The site on this bacterial DUF493 domain-containing protein poses a mixed chemical problem. Greasy side chains from a helix, the strands and the chain's tail lie among serines, amides and charges, so a binder must cover the former without stranding the latter. Ours is a helical minibinder of 65 residues. Every structure and outcome here is computed, and none comes from a measurement.

Target: MIDYICLIFTKLISLTNKSTKSEEFYSRFEKQLKESQDWPGSYLFKFIVKDVEGEVSKLKKILKNYDGDISQKSSSNNKFISLSFKYFASNPSKIIKIYKEVSSIDSIISL

Starting binder: SKAYERRRKQVEIYINNLNYQIGEIAETGDKVKLEAAKEALKVIKAEMKGLPALKAKYDAAKAAA

A model of the two together, with the target as the first chain:
Amino acid sequence: MIDYICLIFTKLISLTNKSTKSEEFYSRFEKQLKESQDWPGSYLFKFIVKDVEGEVSKLKKILKNYDGDISQKSSSNNKFISLSFKYFASNPSKIIKIYKEVSSIDSIISL
Amino acid sequence: SKAYERRRKQVEIYINNLNYQIGEIAETGDKVKLEAAKEALKVIKAEMKGLPALKAKYDAAKAAA
């Protein structure tokens, strides 16, 4: 089941080609955010990080600079943490800034 | 109903964001991020699980109006 879903996403990546620059991605993402909800408004981040002290603490240190609510759950194999962060933002650019800051964390996947 | 539209748009965001990061993983060969991406797929699947029920409620409410 997981392998089948991975195969579907791999085909999608092949069709879109990996040449898209990060600036182009964030520009399209900002437009998508603006269309997805009203602003100001709450946004729910979901992150996956490896369950090791250095990675989780680094993520939490970045998020502590923002006034929001953290919740977390371990994966079934305890190798990863699923971390949710609810944040009230004035505009989509505030959301993009947070995604860019957390992208420096080695093991992170940001949804 | 706004619940269906909000959930659908959030799932689209999750898929688009994961696709971008999978592209980076394919270029770098980062095995740790690949495993994290597999966990992220589980999260997306869980979010998608409720969509058919929300759509049915949305379609029923729309037909009643």

The binder's first two helices face the target. Each design mutates the running best, initially this starting sequence.

Problem: Is binding enhanced by glycine in place of Ala40, a second-helix residue resting on the target's Leu111?

Solution: Yes, it is predicted to be enhanced, and this becomes the running best. Glycine only grazes the target's Ile48 and Leu111, but the binder's Gln10, Ile13 and Leu18 now reach target Tyr43, Leu33 and Leu111, respectively. Removing a methyl group may let the helices settle differently.

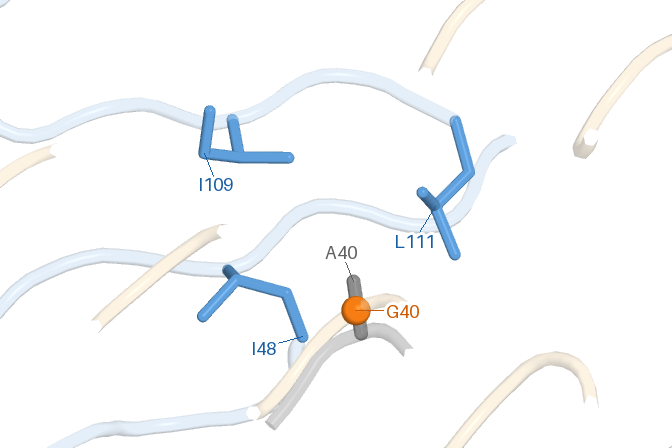
Glycine in place of Ala40 near target Ile48, Ile109 and Leu111, with the old side chain gray, the new orange and target residues blue. Dashes in these pictures mark polar contacts in a single prediction; some don't hold up in repeat predictions, and the text doesn't count them.

Problem: What should we expect from leucine in place of Ile22 in the first helix, with valine in place of the terminal Ala65? Neither original residue steadily touches the target.

Solution: Binding is likely improved, and both mutations are kept. The new residues make no steady contact either, and the binder's Ile13 and Asn17 lose target Leu33 and Phe25. The contacts don't explain the gain, and neither mutation can claim it alone.

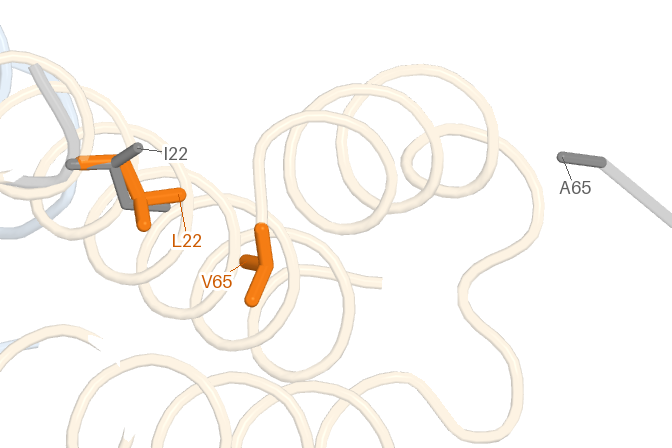
Leucine in place of Ile22 and valine in place of Ala65, with no target residue close enough to draw.

Problem: First-helix Gln10 lies against target Tyr43 and hydrogen-bonds to it. How does leucine in its place look?

Solution: Unremarkable, with predicted binding about level, so Gln10 stays. Leucine keeps the packing without the hydrogen bond, suggesting that bond is dispensable.

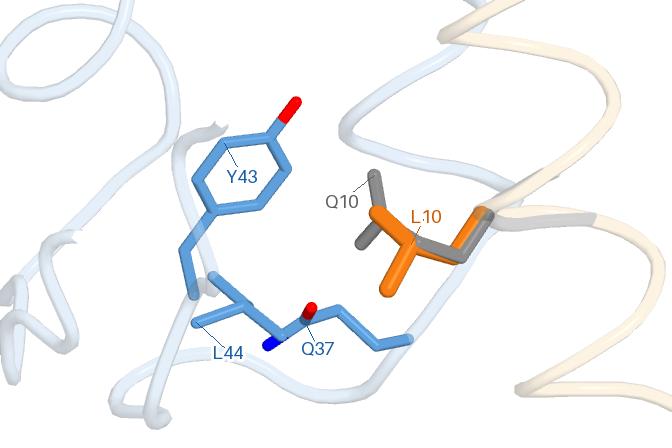
Leucine in place of Gln10, with target Gln37, Tyr43 and Leu44.

Problem: In the first helix, Lys9 touches target Ser36 and hydrogen-bonds to the target's Glu35 backbone, while Glu12 brushes target Gln32. Do arginine in place of Lys9 and aspartate in place of Glu12 enhance binding?

Solution: No, the prediction is essentially unaltered, and neither is kept. The backbone bond goes, but the other contacts persist, as do both charges, which may explain the tolerance.

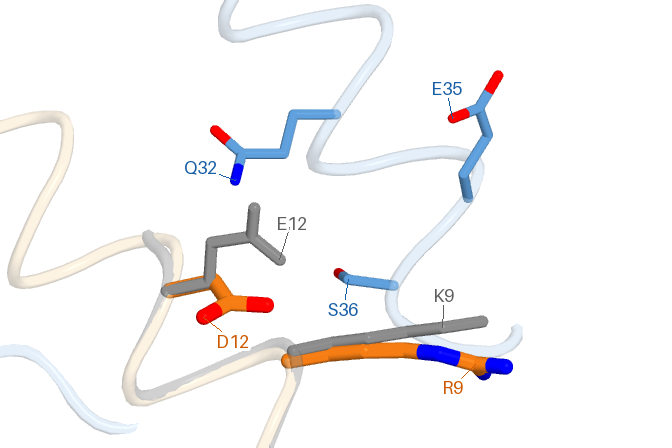
Arginine in place of Lys9 and aspartate in place of Glu12, with target Gln32, Glu35 and Ser36.

Problem: Loop residue Asp30 skims target Asp106, and second-helix Glu39 meets target Ser75 and Phe80. What is expected with asparagine in place of Asp30 and phenylalanine in place of Glu39?

Solution: Binding is likely comparable, so the running best stands. Asparagine still skims Asp106. The ring adds target Ile48 and Ser82, while the binder's Lys42 loses its hydrogen bond to target Ser76. Gains and losses may cancel.

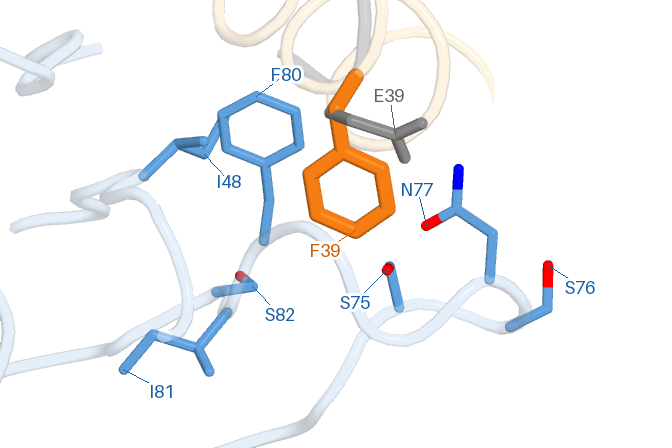
Phenylalanine in place of Glu39, with target residues including Ile48, Ser75, Phe80 and Ser82.

Problem: How does tryptophan look in place of Asn17, which sits in the first helix against target Phe29 and Leu111?

Solution: Poor; predicted binding deteriorates, and Asn17 stays. Tryptophan reaches further, adding the target's Phe25, Tyr26, Tyr99 and Ser110, but the binder shifts and its Glu27 loses a salt bridge to target Lys21. Aromatic neighbors suit the ring chemically, yet it seems too bulky to fit without displacing the binder.

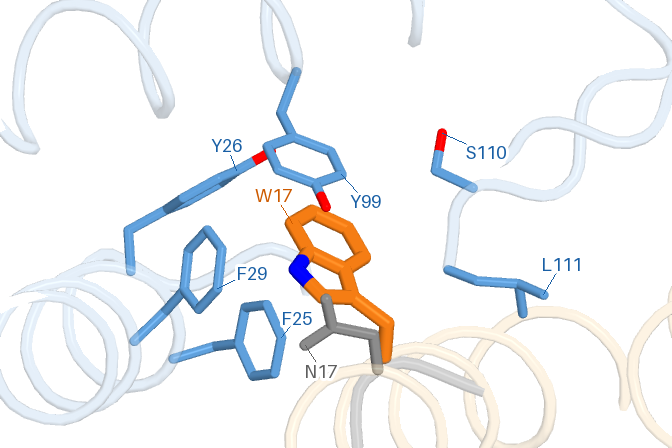
Tryptophan in place of Asn17, with the old binder overlaid on the new pose, beside target Phe25, Tyr26, Phe29, Tyr99, Ser110 and Leu111.

Problem: Is binding enhanced by glutamate in place of Asp59, a third-helix residue with no lasting target contact?

Solution: No, it is computed to be essentially unaltered, and Asp59 remains. Glutamate carries the same charge and likewise stays clear of the target.

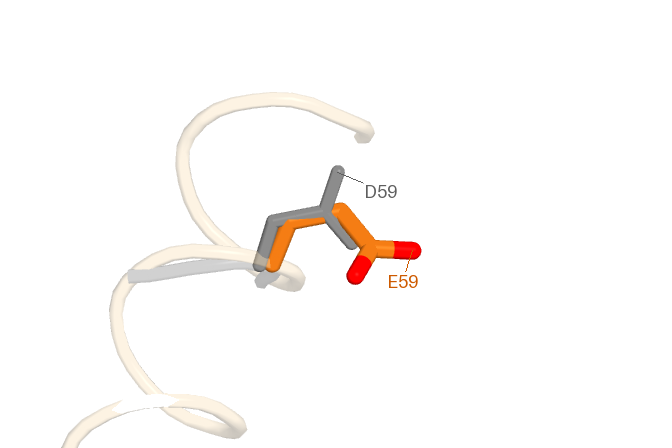
Glutamate in place of Asp59, with no target residue within drawing range.

Problem: First-helix Asn16 hydrogen-bonds to target Gln32. What outcome is expected with aspartate in its place?

Solution: Binding is likely improved, making this the running best. Aspartate keeps that hydrogen bond. A charged carboxylate may accept it from glutamine more strongly than a neutral amide does.

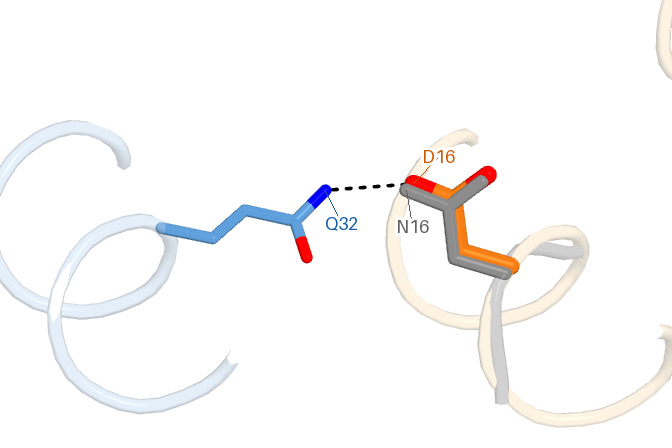
Aspartate in place of Asn16, with target Gln32.

Problem: How does methionine look in place of Leu18, a first-helix residue that leans on target Leu111?

Solution: Unremarkable, with modelled binding unchanged, so Leu18 stays. Methionine only brushes the target's Ile109 and Leu111. New contacts from binder Glu39 to target Asn77 and from binder Glu47 to target Lys46 may offset the looser fit.

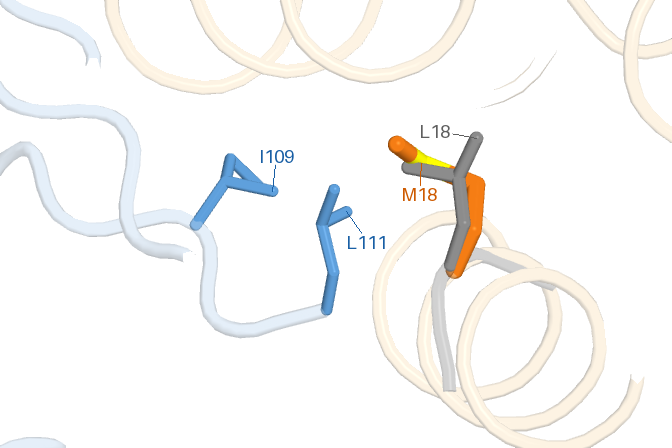
Methionine in place of Leu18, with target Ile109 and Leu111.

Problem: Tyr20 covers target Phe25 from the first helix. Is binding enhanced by proline in its place?

Solution: No, it is predicted to be essentially unaltered, and Tyr20 is retained. Proline still touches Phe25, though the bond from binder Lys42 to target Ser76 disappears. An aromatic ring seems optional here, although proline usually strains a helix.

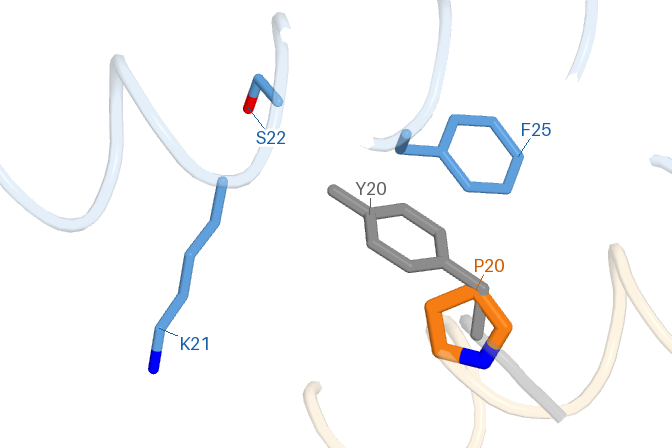
Proline in place of Tyr20, with target Lys21, Ser22 and Phe25.

Problem: First-helix Arg6 lies along target Gln37 and hydrogen-bonds to the target's Ser42 backbone. What should we expect from lysine in its place?

Solution: Binding is likely comparable, so Arg6 stays. Lysine keeps the Gln37 contact but drops the backbone bond, which apparently contributes little.

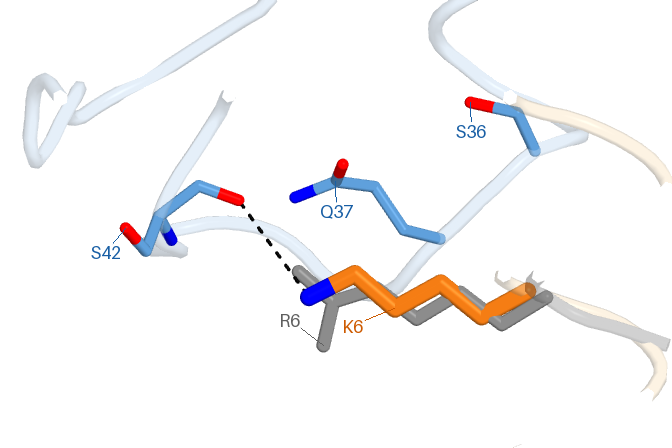
Lysine in place of Arg6, with target Ser36, Gln37 and Ser42.

Problem: Loop residue Asp30 lightly touches target Asp106, and second-helix Lys33 rests on target Ser107. How do alanine in place of Asp30 and glutamate in place of Lys33 look?

Solution: Very poor; predicted binding deteriorates sharply, and both are dropped. Alanine has no steady contact, glutamate still meets Ser107, and the binder shifts. The new negative charge may be repelled by target Asp106, or Asp30 may have steadied the binder's loop. This design cannot separate the two.

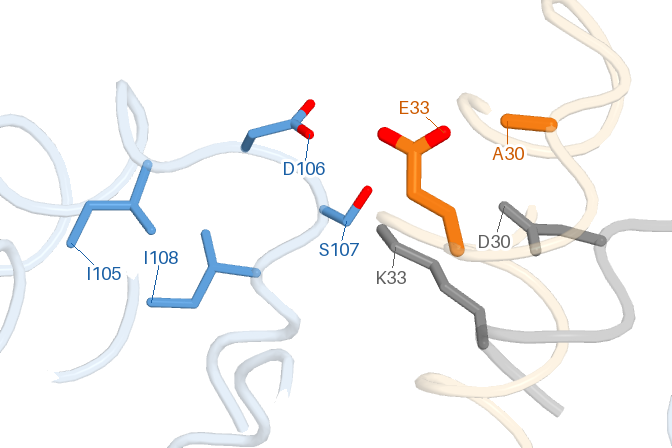
Glutamate in place of Lys33 and alanine in place of Asp30, with target Ile105, Asp106, Ser107 and Ile108.

Problem: Is binding enhanced by alanine in place of Gly40, restoring the original second-helix residue where glycine grazes target Ile48 and Leu111?

Solution: No, the prediction is essentially unaltered, and Gly40 stays. Alanine sits on Leu111 again, while binder Ile13 and Asn17 regain target Leu33 and Phe25. Glycine's earlier advantage thus seems modest or dependent on the surrounding sequence.

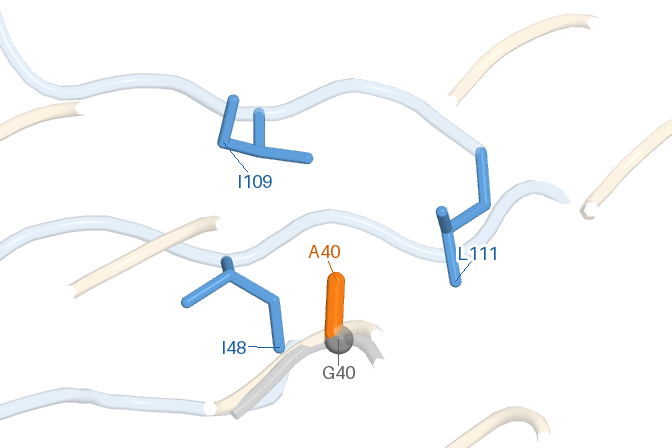
Alanine in place of Gly40, with target Ile48, Ile109 and Leu111.

Problem: First-helix Gln21 contacts target Ile109 and Ser110, hydrogen-bonding to the latter's backbone. What is expected from glutamate in its place?

Solution: Binding is likely comparable, and Gln21 remains. Glutamate packs less against Ser110 but preserves the backbone bond and the Ile109 contact, probably because its shape is so similar.

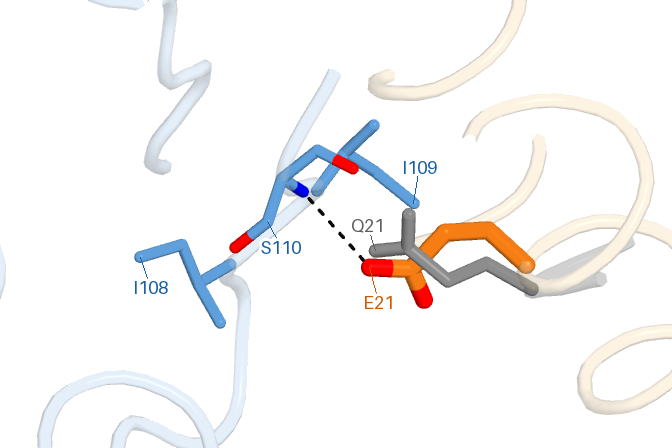
Glutamate in place of Gln21, with target Ile108, Ile109 and Ser110.

Problem: In the first helix, Arg6 engages target Gln37 and Ser42, and Tyr20 covers target Phe25. How do histidine in place of Arg6 and arginine in place of Tyr20 look?

Solution: Unremarkable, with computed binding unchanged, so neither is adopted. Histidine hydrogen-bonds to Gln37 instead of Ser42, and arginine lies on Phe25. Binder Asn17 loses target Phe29, and binder Glu27 loses its salt bridge, so losing that bridge need not be costly.

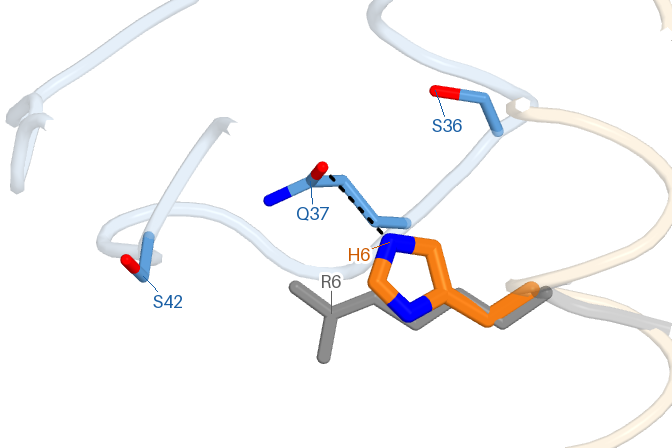
Histidine in place of Arg6, with target Ser36, Gln37 and Ser42.

Problem: Second-helix Val43 presses on target Leu111. Is binding enhanced by glutamate in its place?

Solution: No, it is predicted to be essentially unaltered, and Val43 stays. Glutamate gives up Leu111 for a salt bridge to target Lys46 and a hydrogen bond to target Ser82, apparently an even trade.

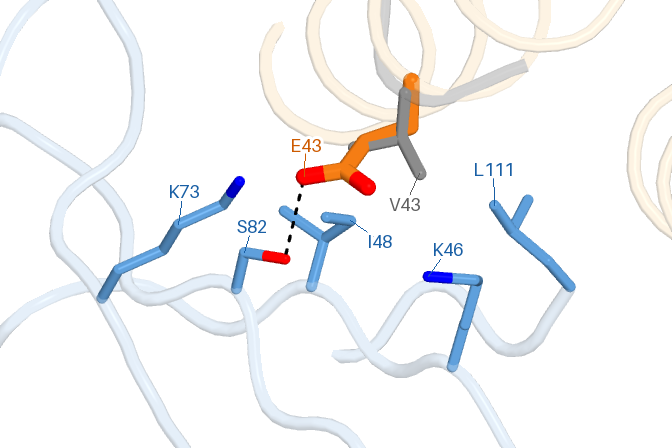
Glutamate in place of Val43, with target Lys46, Ile48, Lys73, Ser82 and Leu111.

Problem: First-helix Tyr14 nestles against target Lys46 and Leu111 and hydrogen-bonds to the target's Leu44 backbone. What is expected from lysine in its place?

Solution: Binding is likely impaired, so Tyr14 stays. Lysine retains only Leu111 and the binder shifts. Its Arg6 and Gln10 let go of target Ser42 and Tyr43, turning to target Asp38 and Ser36. Losing the ring and its hydroxyl while bringing a positive charge near Lys46 plausibly explains the decline.

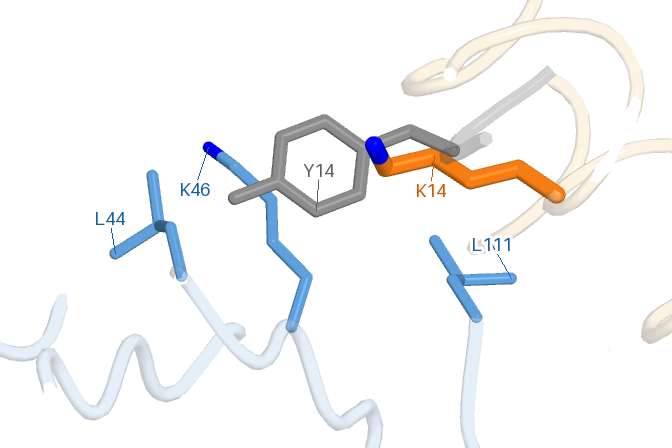
Lysine in place of Tyr14, with target Leu44, Lys46 and Leu111.

The overall best carries aspartate in place of Asn16, leucine in place of Ile22, glycine in place of Ala40 and valine in place of Ala65. It is predicted to bind far better than the start, with a confidently modelled interface.

Final binder: SKAYERRRKQVEIYIDNLNYQLGEIAETGDKVKLEAAKEGLKVIKAEMKGLPALKAKYDAAKAAV

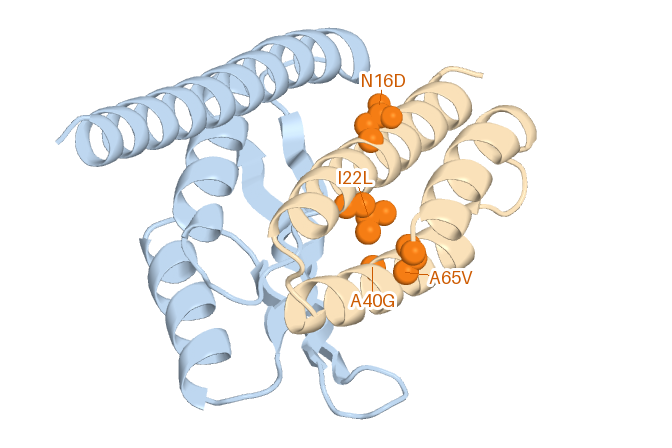
The final complex, with the target pale blue, the binder pale orange and the side chains that differ from the start as orange spheres.

The predictions favor a binder that surrounds the target's terminal Leu111 with Tyr14, Asn17, Leu18, Val43 and Ile44, while its Ala36 and Ala37 cover target Ile109. Binder position 14 suits tyrosine, which can both pack and hydrogen-bond to a target strand. Position 17 suits a compact side chain, and position 40 accepts glycine or alanine. At the polar edge, aspartate is favored at 16, facing target Gln32, and either glutamine or glutamate at 21 reaches the target's Ser110 backbone.

Binder positions 6, 10, 20 and 43 tolerate quite different chemistry. The predictions argue against tryptophan at 17, lysine at 14 and, most strongly, alanine at 30 combined with glutamate at 33. Each of these moves the binder, so they favor side chains that fit the existing pose over those that merely touch more of the target.